# Fitting a helical minibinder to an IS408-type helix-turn-helix domain

A surface that mixes oily side chains, charged groups and exposed backbone poses a chemical dilemma. Covering its nonpolar patches releases water favorably, but any polar group buried along the way needs a new partner. This site on an HTH IS408-type domain-containing protein from Bacillota presented such a mixture, spread over helices and loops, to a 66-residue minibinder.

Target sequence: MTQYREILRLHSQGISQRSIARSCQCSHDRVSQVITKAATSEICWPLDPKITDPVLEQSLYPKKISRKSSRRYPDYAYIDKEMMRNGVTLKLLWKEFCEECHQAQALLLMYSQFCFHYREFVEKKRATMHTPRKPGEQIEVD

Starting binder sequence: SGEEAARRLHQNAFMRQNFEEEMEEGRDRVARARAEGESVDAILAEMRAIRREYEDMMAELSEALQ

Predicted structure:
Amino acid sequence: MTQYREILRLHSQGISQRSIARSCQCSHDRVSQVITKAATSEICWPLDPKITDPVLEQSLYPKKISRKSSRRYPDYAYIDKEMMRNGVTLKLLWKEFCEECHQAQALLLMYSQFCFHYREFVEKKRATMHTPRKPGEQIEVD
Amino acid sequence: SGEEAARRLHQNAFMRQNFEEEMEEGRDRVARARAEGESVDAILAEMRAIRREYEDMMAELSEALQ
Repeated sequence: MTQYREILRLHSQGISQRSIARSCQCSHDRVSQVITKAATSEICWPLDPKITDPVLEQSLYPKKISRKSSRRYPDYAYIDKEMMRNGVTLKLLWKEFCEECHQAQALLLMYSQFCFHYREFVEKKRATMHTPRKPGEQIEVD
Repeated sequence: SGEEAARRLHQNAFMRQNFEEEMEEGRDRVARARAEGESVDAILAEMRAIRREYEDMMAELSEALQ
């Protein structure tokens, strides 16, 4: 296992990448990759003691989410029902949706898109509620 | 809590992956539109909005970690 914590700790002290590589017994290229990846991930020293090297590896080099894996779409019928409950906000339901996507390793919708599609769902539903305006519709699953 | 910090770190990585996929999809859409001689303005505006939302979210999380 690469010594991610030690690399980042020594880097924060201004130790050269060549010296870090010798101290952590890995290649200079590996040290450079870790430092660059941490910077682009906004991960910097100091780190909580619970952020171990396995935690850092998963954070810096997570398994890819395949674009061919289904993007997970919210169940807006369920969400609309939940919005009727006291204390429930669209932001809370979006956070729950994101957690479901994380567990499924599926692509999510960003909050603005989540809200936009919810408003579309509500407008279509309102149009179909026994009023002779226009048929609303269903959200198609792609 | 340290366990909360670890979970937050992994959630941040997941959100970054999703953002990167959205940007890659956007770039593919731009390339297709250009190849067909179509305007890319709406696609670029959408990509900028997604980037702004992502950056705002990450700035908020960065403040919480400090």

All structures and binding outcomes here were predicted by computer, not measured. Each trial altered the working design, meaning the best binder up to that point, and was compared with it. Target residues are labelled as such, and all others belong to the binder.

## Trial 1: p.Asn18Phe + p.Glu24Phe

In the binder's first helix, Asn18 lay against target Leu107 and Leu108 and hydrogen-bonded to the latter's backbone, while Glu24 touched target Arg67. With phenylalanine at both positions, predicted affinity was far lower, and the starting design stayed. No reliable bound structure emerged. A bulky ring unable to replace the asparagine's hydrogen bond was a plausible cause, although the two changes were not separated.

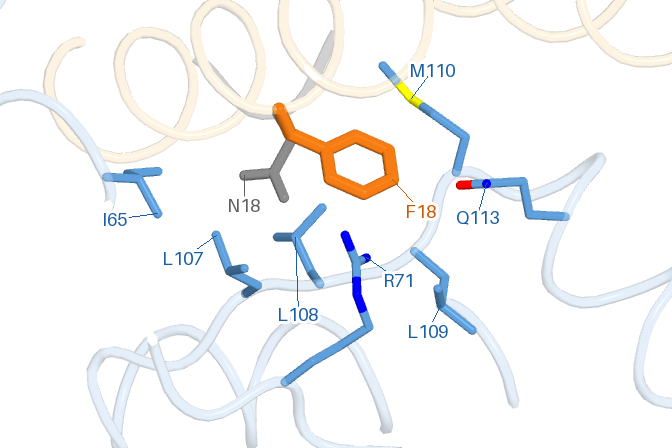
The p.Asn18Phe change, with the old side chain in gray, the new one in orange and target residues, including Leu107 and Leu108, in blue. Throughout, dashed lines are the polar contacts of just the one model drawn; only those that persist from model to model count as bonds in the text.

## Trial 2: p.Asp28Tyr + p.Glu53Gln

Asp28 formed a salt bridge with target Arg67. On the second helix, Glu53 touched target Met110 and hydrogen-bonded to the backbone of target Tyr111 and Ser112, as well as that serine's side chain. The pair came out behind in the prediction and was dropped. The binder could not be placed with confidence, so the explanation remained tentative: each change removed a negative charge that had a suitable partner.

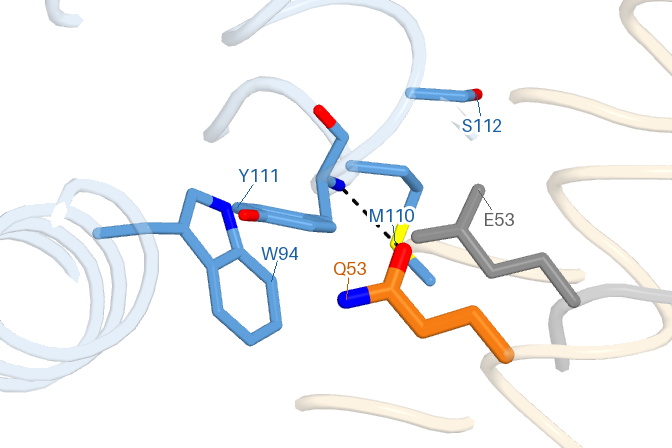
The p.Glu53Gln change beside target Trp94, Met110, Tyr111 and Ser112.

## Trial 3: p.Arg16Pro

Arg16, midway along the first helix, hydrogen-bonded to the backbone of target Thr40 and rested on target Ser41. Proline was expected to hurt binding severely, so arginine remained. There was no dependable model of the complex. Proline lacks the backbone amide hydrogen that a helix needs, and it probably distorted the main binding helix besides removing the arginine's contacts.

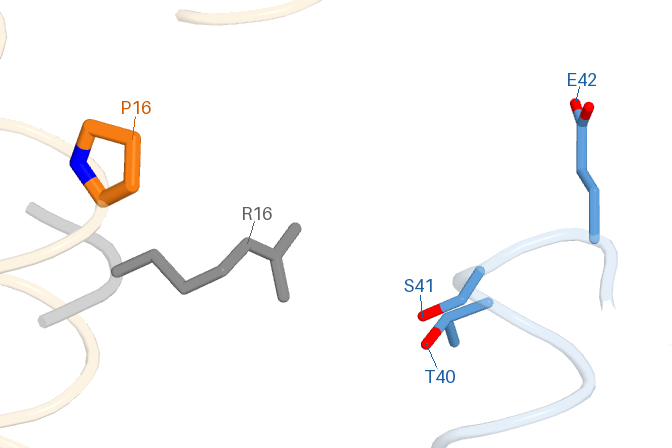
The p.Arg16Pro change near target Thr40, Ser41 and Glu42.

## Trial 4: p.Glu21Val

Glu21, in the first helix, touched target Arg67 and Leu107 and made a salt bridge with the arginine. Valine came out far ahead in the prediction and entered the working design. It fitted against target Ser66, Arg67 and Leu107. Elsewhere, Gln11 gained a hydrogen bond to target His102, and Met15 reached target Cys98. A compact nonpolar group apparently suited this spot, perhaps because the salt bridge had not repaid the cost of stripping water from glutamate.

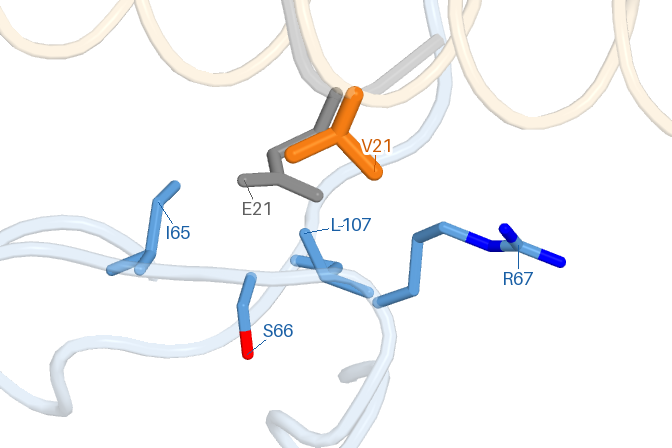
The p.Glu21Val change among target Ile65, Ser66, Arg67 and Leu107.

## Trial 5: p.His10Asn

His10 of the first helix sat against target Val55, Gln58 and Ser59, with a hydrogen bond to the valine's backbone. Predicted affinity was essentially unchanged, and histidine was retained. The smaller asparagine only grazed those residues and target His102, suggesting that the histidine's contacts brought little net benefit.

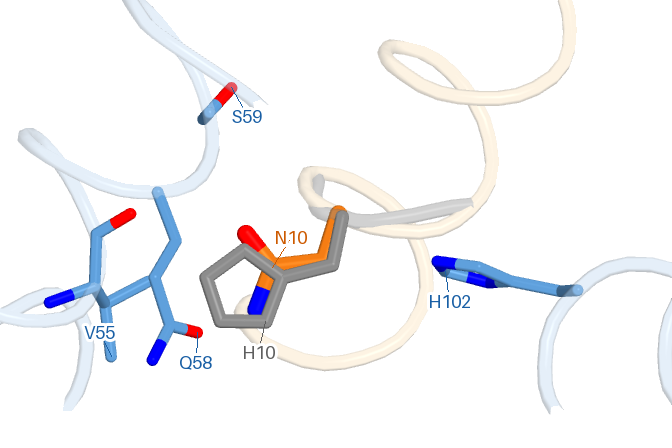
The p.His10Asn change with target Val55, Gln58, Ser59 and His102.

## Trial 6: p.Glu22His

Glu22, also on the first helix, was salt-bridged to target Arg71. Histidine was expected to help and was carried forward. It touched target Met110 and hydrogen-bonded to target Gln113 and the backbone of target Leu108. Meanwhile, Met15 gained contact with target Met110, and Glu25 switched its salt bridge from target Arg67 to target Arg71. The likely advantage was that histidine engaged the loop closely while a neighbor took over the charge pairing.

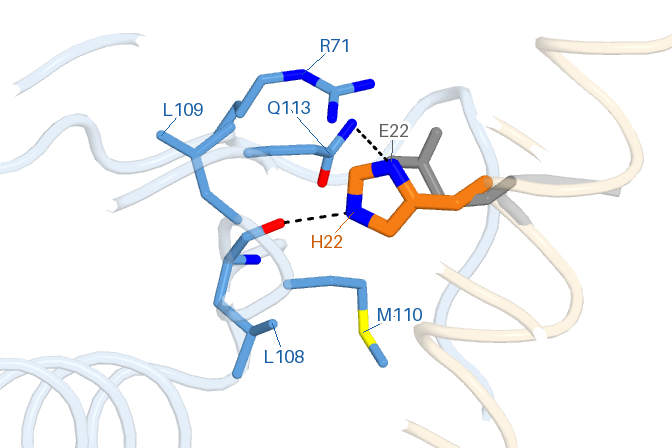
The p.Glu22His change alongside target Arg71, Leu108, Met110 and Gln113.

## Trial 7: p.Ala5Leu + p.Glu53Asp

Ala5, near the start of the first helix, touched target Ile51, and Glu53 held its hydrogen bonds to target Tyr111 and Ser112. Predicted affinity was higher, and both changes joined the working design.

Leu5 lay against target Asp48. Asp53 preserved the hydrogen bonds and added packing against target Ser112, at the start of a helix, where free backbone amides welcome a carboxylate. Among other shifts, Met57 gained contact with target Trp94, while Met15 left target Met110. Either the larger nonpolar group or the shorter, less flexible acid could have supplied the gain.

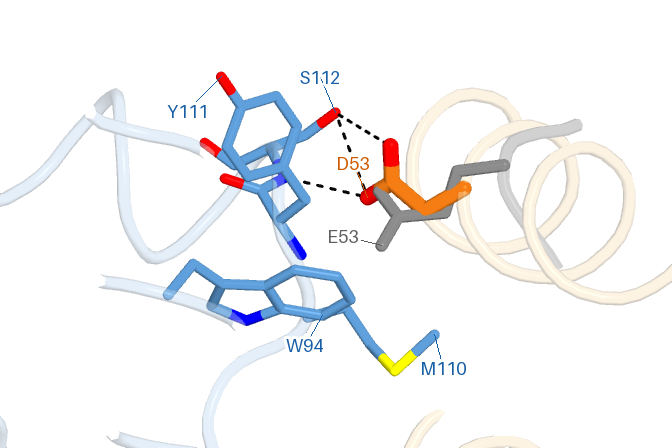
The p.Glu53Asp change next to target Trp94, Met110, Tyr111 and Ser112.

## Trial 8: p.Val21Gln

Val21 was nestled against target Ser66, Arg67 and Leu107. Glutamine came out behind in the prediction, leaving valine in place. It kept only the leucine contact, and Glu24, Glu25 and Asp28 all lost interactions with target Arg67. Since both glutamate and neutral glutamine trailed valine, the trouble seemed to be a long polar side chain rather than charge alone.

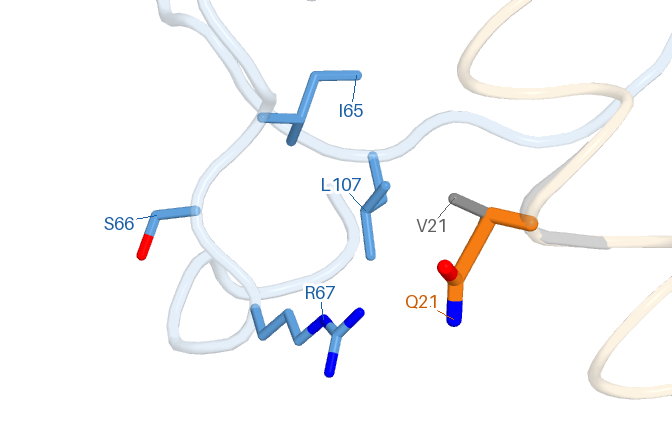
The p.Val21Gln change among target Ile65, Ser66, Arg67 and Leu107.

## Trial 9: p.Leu9Val

From the first helix, Leu9 reached a nonpolar patch formed by target Ile43 and Ile51. Shortening it was expected to hurt, and the change was discarded. Valine found no lasting partner, and Ala6 and His10 lost their packing against target Val55. Being hydrophobic was apparently insufficient without the length to reach the patch.

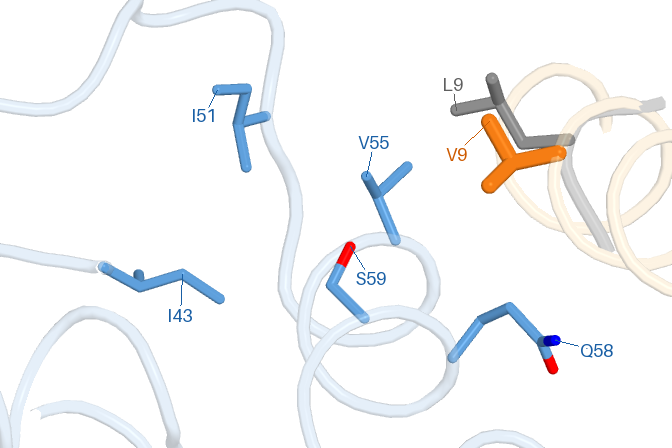
The p.Leu9Val change with target Ile43, Ile51 and Val55.

## Trial 10: p.Phe14Val

Phe14 projected from the first helix into a cluster of target Ile65, Cys101, His102 and Leu108. With valine, predicted affinity was much lower, so phenylalanine stayed. The new side chain merely brushed target His102 and Leu108. His10 shifted from target Val55 toward target His102, and Arg7 lost its salt bridge to target Glu99. Removing the ring probably left a space that valine could not fill.

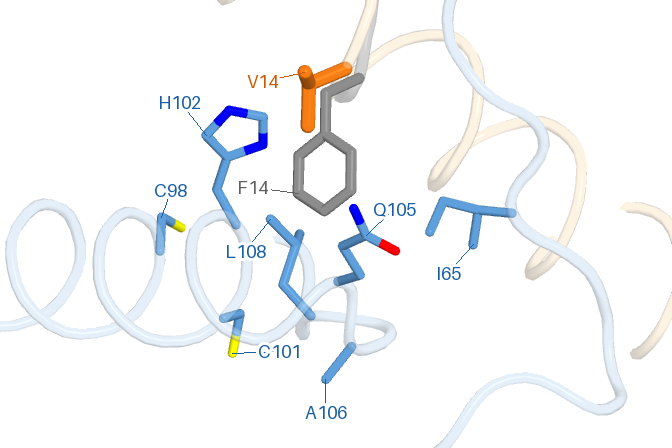
The p.Phe14Val change facing target Ile65, Cys101, His102 and Leu108.

## Trial 11: p.His10Leu + p.Asn18Gln

Both original residues hydrogen-bonded to backbone, His10 at target Val55 and Asn18 at target Leu108. The variant came out about level in the prediction and was not adopted. Leu10 covered target Val55, Gln58 and Ser59 without the hydrogen bond. Gln18 kept the asparagine's contacts and also bonded to the backbone of target Ala106, while Glu3 paired with target Lys50. Both replacements seemed tolerated, though opposing effects could have cancelled.

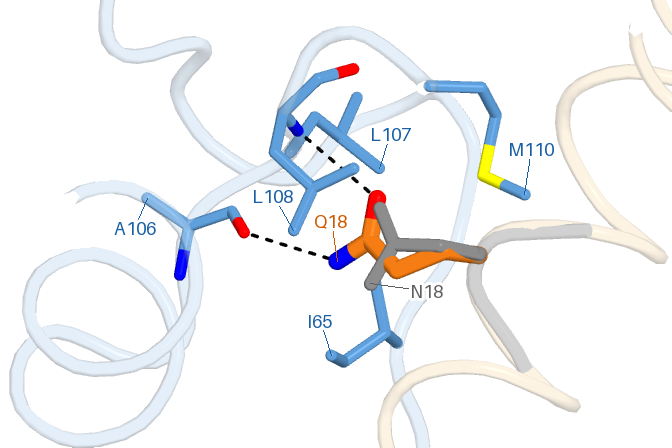
The p.Asn18Gln change beside target Ala106, Leu107 and Leu108.

## Trial 12: p.Leu9Thr + p.Asp53Ser

Leu9 contacted target Ile43 and Ile51, while Asp53 lay along target Met110, Tyr111 and Ser112, hydrogen-bonding to the tyrosine and serine. Together the changes were expected to hurt, and neither was kept. Thr9 had no persistent contact, and Ser53 retained only a bond to the backbone of target Ser112. Threonine probably shared valine's lack of reach, but the thinner polar network at position 53 may also have contributed.

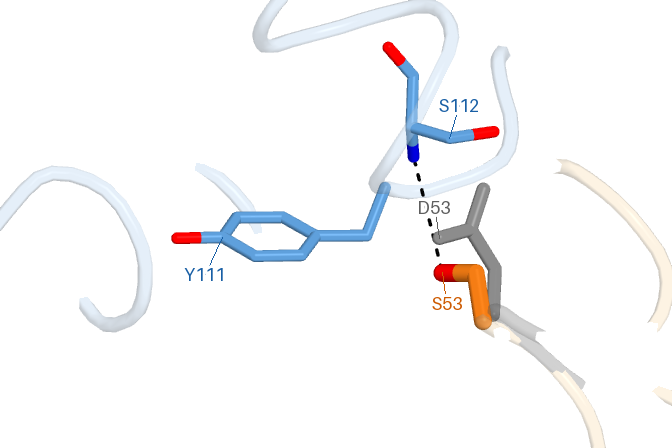
The p.Asp53Ser change near target Tyr111 and Ser112, with the old binder overlaid on the new pose.

## Trial 13: p.Arg16His

In the working design, Arg16 rested on target Ser41 and hydrogen-bonded to it. Predicted affinity was lower with histidine, which was set aside. His16 made no stable contact, Leu9 lost target Ile43 and Ile51, and Arg7 lost target Glu99, despite new hydrogen bonds from His10 and Gln17. The long arginine may have helped seat this stretch of helix.

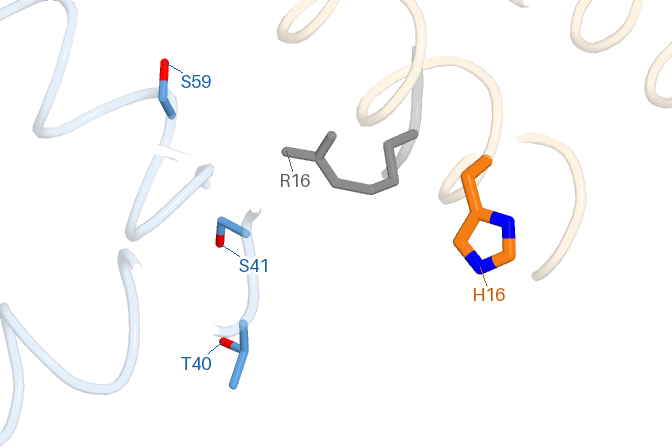
The p.Arg16His change with target Thr40, Ser41 and Ser59.

## Trial 14: p.Arg16Leu

The same arginine, with its hydrogen bond to target Ser41, was next exchanged for a nonpolar residue. This variant came out behind in the prediction, and Arg16 remained. Leucine touched target Thr40 but made no hydrogen bond, while Ala13 lost target Pro62 and Asn18 lost target Leu107. Because leucine is comfortable in helices, the result suggested that this position needed polar reach as well as an intact helix.

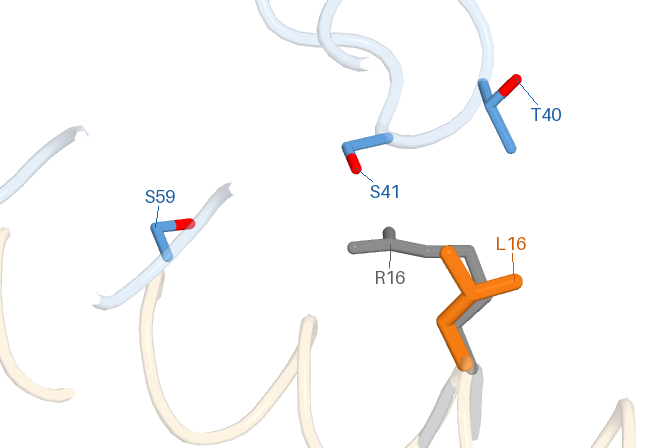
The p.Arg16Leu change near target Thr40, Ser41 and Ser59.

## Trial 15: p.Asn18Thr

Asn18 lay against target Leu107 and Leu108 and bonded to the latter's backbone. Threonine was expected to hurt and was not retained. It still touched target Leu108 but lost both the hydrogen bond and the neighboring leucine. Its short, branched side chain probably could not present a polar group where the amides of asparagine and glutamine could.

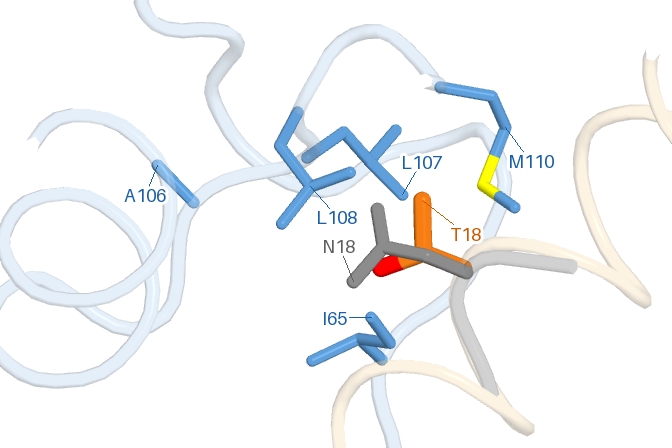
The p.Asn18Thr change alongside target Ala106, Leu107 and Leu108.

## Trial 16: p.Arg7Val + p.Asn18Ser

Arg7, early in the first helix, formed a salt bridge with target Glu99, and Asn18 held the loop at target Leu107 and Leu108. Predicted affinity was lower, so the working design stood. Val7 had no regular partner. Ser18 kept the backbone hydrogen bond but lost target Leu107, and Asp53 lost its bond to target Tyr111. The missing salt bridge, the reduced packing or both could have been responsible.

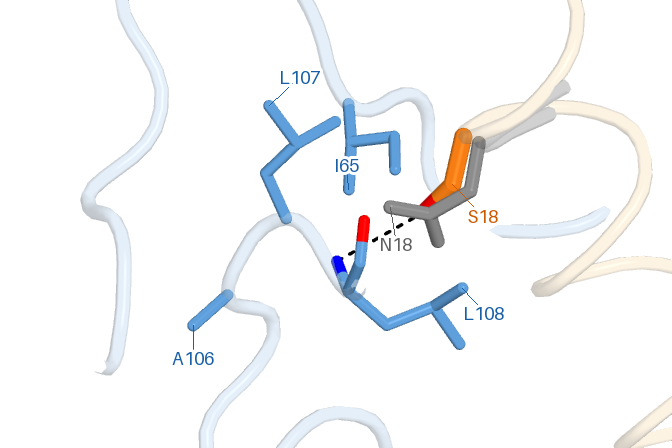
The p.Asn18Ser change with target Ile65, Ala106, Leu107 and Leu108.

## Trial 17: p.Gln11Met + p.Asn12Arg

Of these first-helix neighbors, Gln11 touched and hydrogen-bonded to target His102, whereas Asn12 had no consistent contact. The pair came out ahead in the prediction and was carried forward. Met11 spread across target Cys98, Glu99 and His102, and Arg12 hydrogen-bonded to the backbone of target Ser41 and Glu42. Met15 moved from target Cys98 to target Met110. Broader packing and longer polar reach were both plausible benefits, but neither was tested alone.

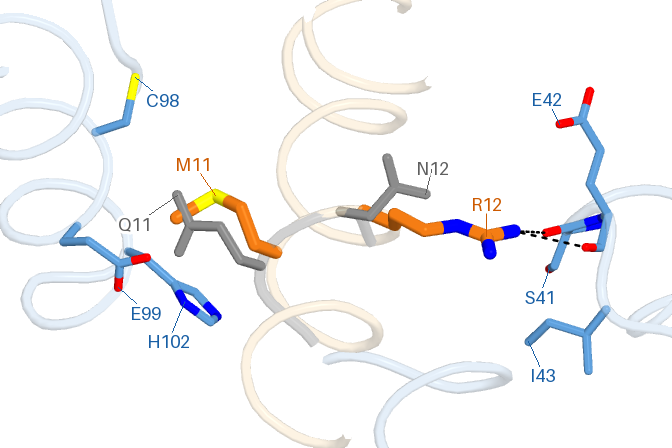
The p.Gln11Met + p.Asn12Arg changes with target Ser41, Glu42, Cys98, Glu99 and His102.

## Trial 18: p.Ala13Leu + p.Phe14Thr

Ala13 sat against target Ser59 and Pro62, while the adjacent Phe14 lay among target Ile65, Cys101, His102 and Leu108. Predicted affinity was far lower, and both changes were rejected. Leu13 touched target Ser41 and Ser59, Thr14 offered only a hydrogen bond to target His102, and Gln17 lost target Pro62. Loss of the ring was the likeliest cause, given the earlier result with valine, though crowding by leucine could not be excluded.

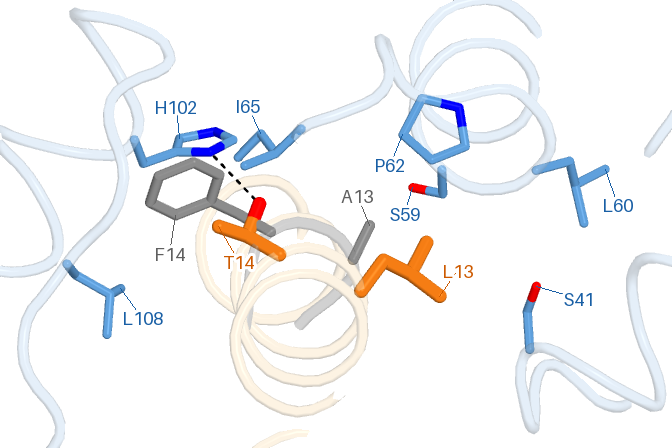
The p.Ala13Leu + p.Phe14Thr changes among target Ser41, Ser59, Pro62, Ile65, His102 and Leu108.

## The final design

The best design was the one from trial 17, with predicted affinity far higher than at the start and a confidently modelled interface. It carried p.Ala5Leu + p.Gln11Met + p.Asn12Arg + p.Glu21Val + p.Glu22His + p.Glu53Asp.

Final binder sequence: SGEELARRLHMRAFMRQNFEVHMEEGRDRVARARAEGESVDAILAEMRAIRRDYEDMMAELSEALQ

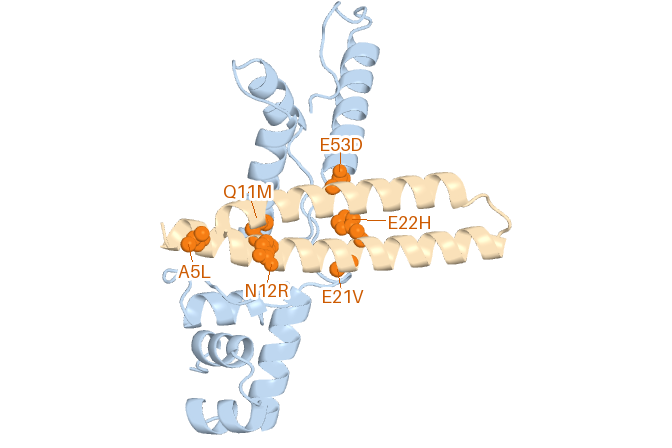
The whole final complex, with the target in pale blue, the binder in pale orange and side chains that differ from the start as orange spheres.

## What this target wants from a binder

The predictions favored an interface carried mainly by the first helix, with nonpolar side chains sized to each patch. That meant a large ring at position 14, leucine's reach at position 9 and a compact valine at position 21.

They also favored polar groups able to reach the target's backbone: arginine at 16, an amide at 18 and histidine at 22. An acid at 53, leucine at 5, methionine at 11 and arginine at 12 were supported only through paired changes. Position 10 appeared permissive.

The modelled outcomes argued against small residues at 14, short branched ones at 9 or 18, long polar ones at 21, and histidine, leucine or especially proline at 16. Less certainly, they discouraged a bulky ring at 18 or a neutral residue at 53. Salt bridges did not always merit preserving: at positions 21 and 22, predicted affinity was higher when they gave way to side chains that appeared to fit the local surface better.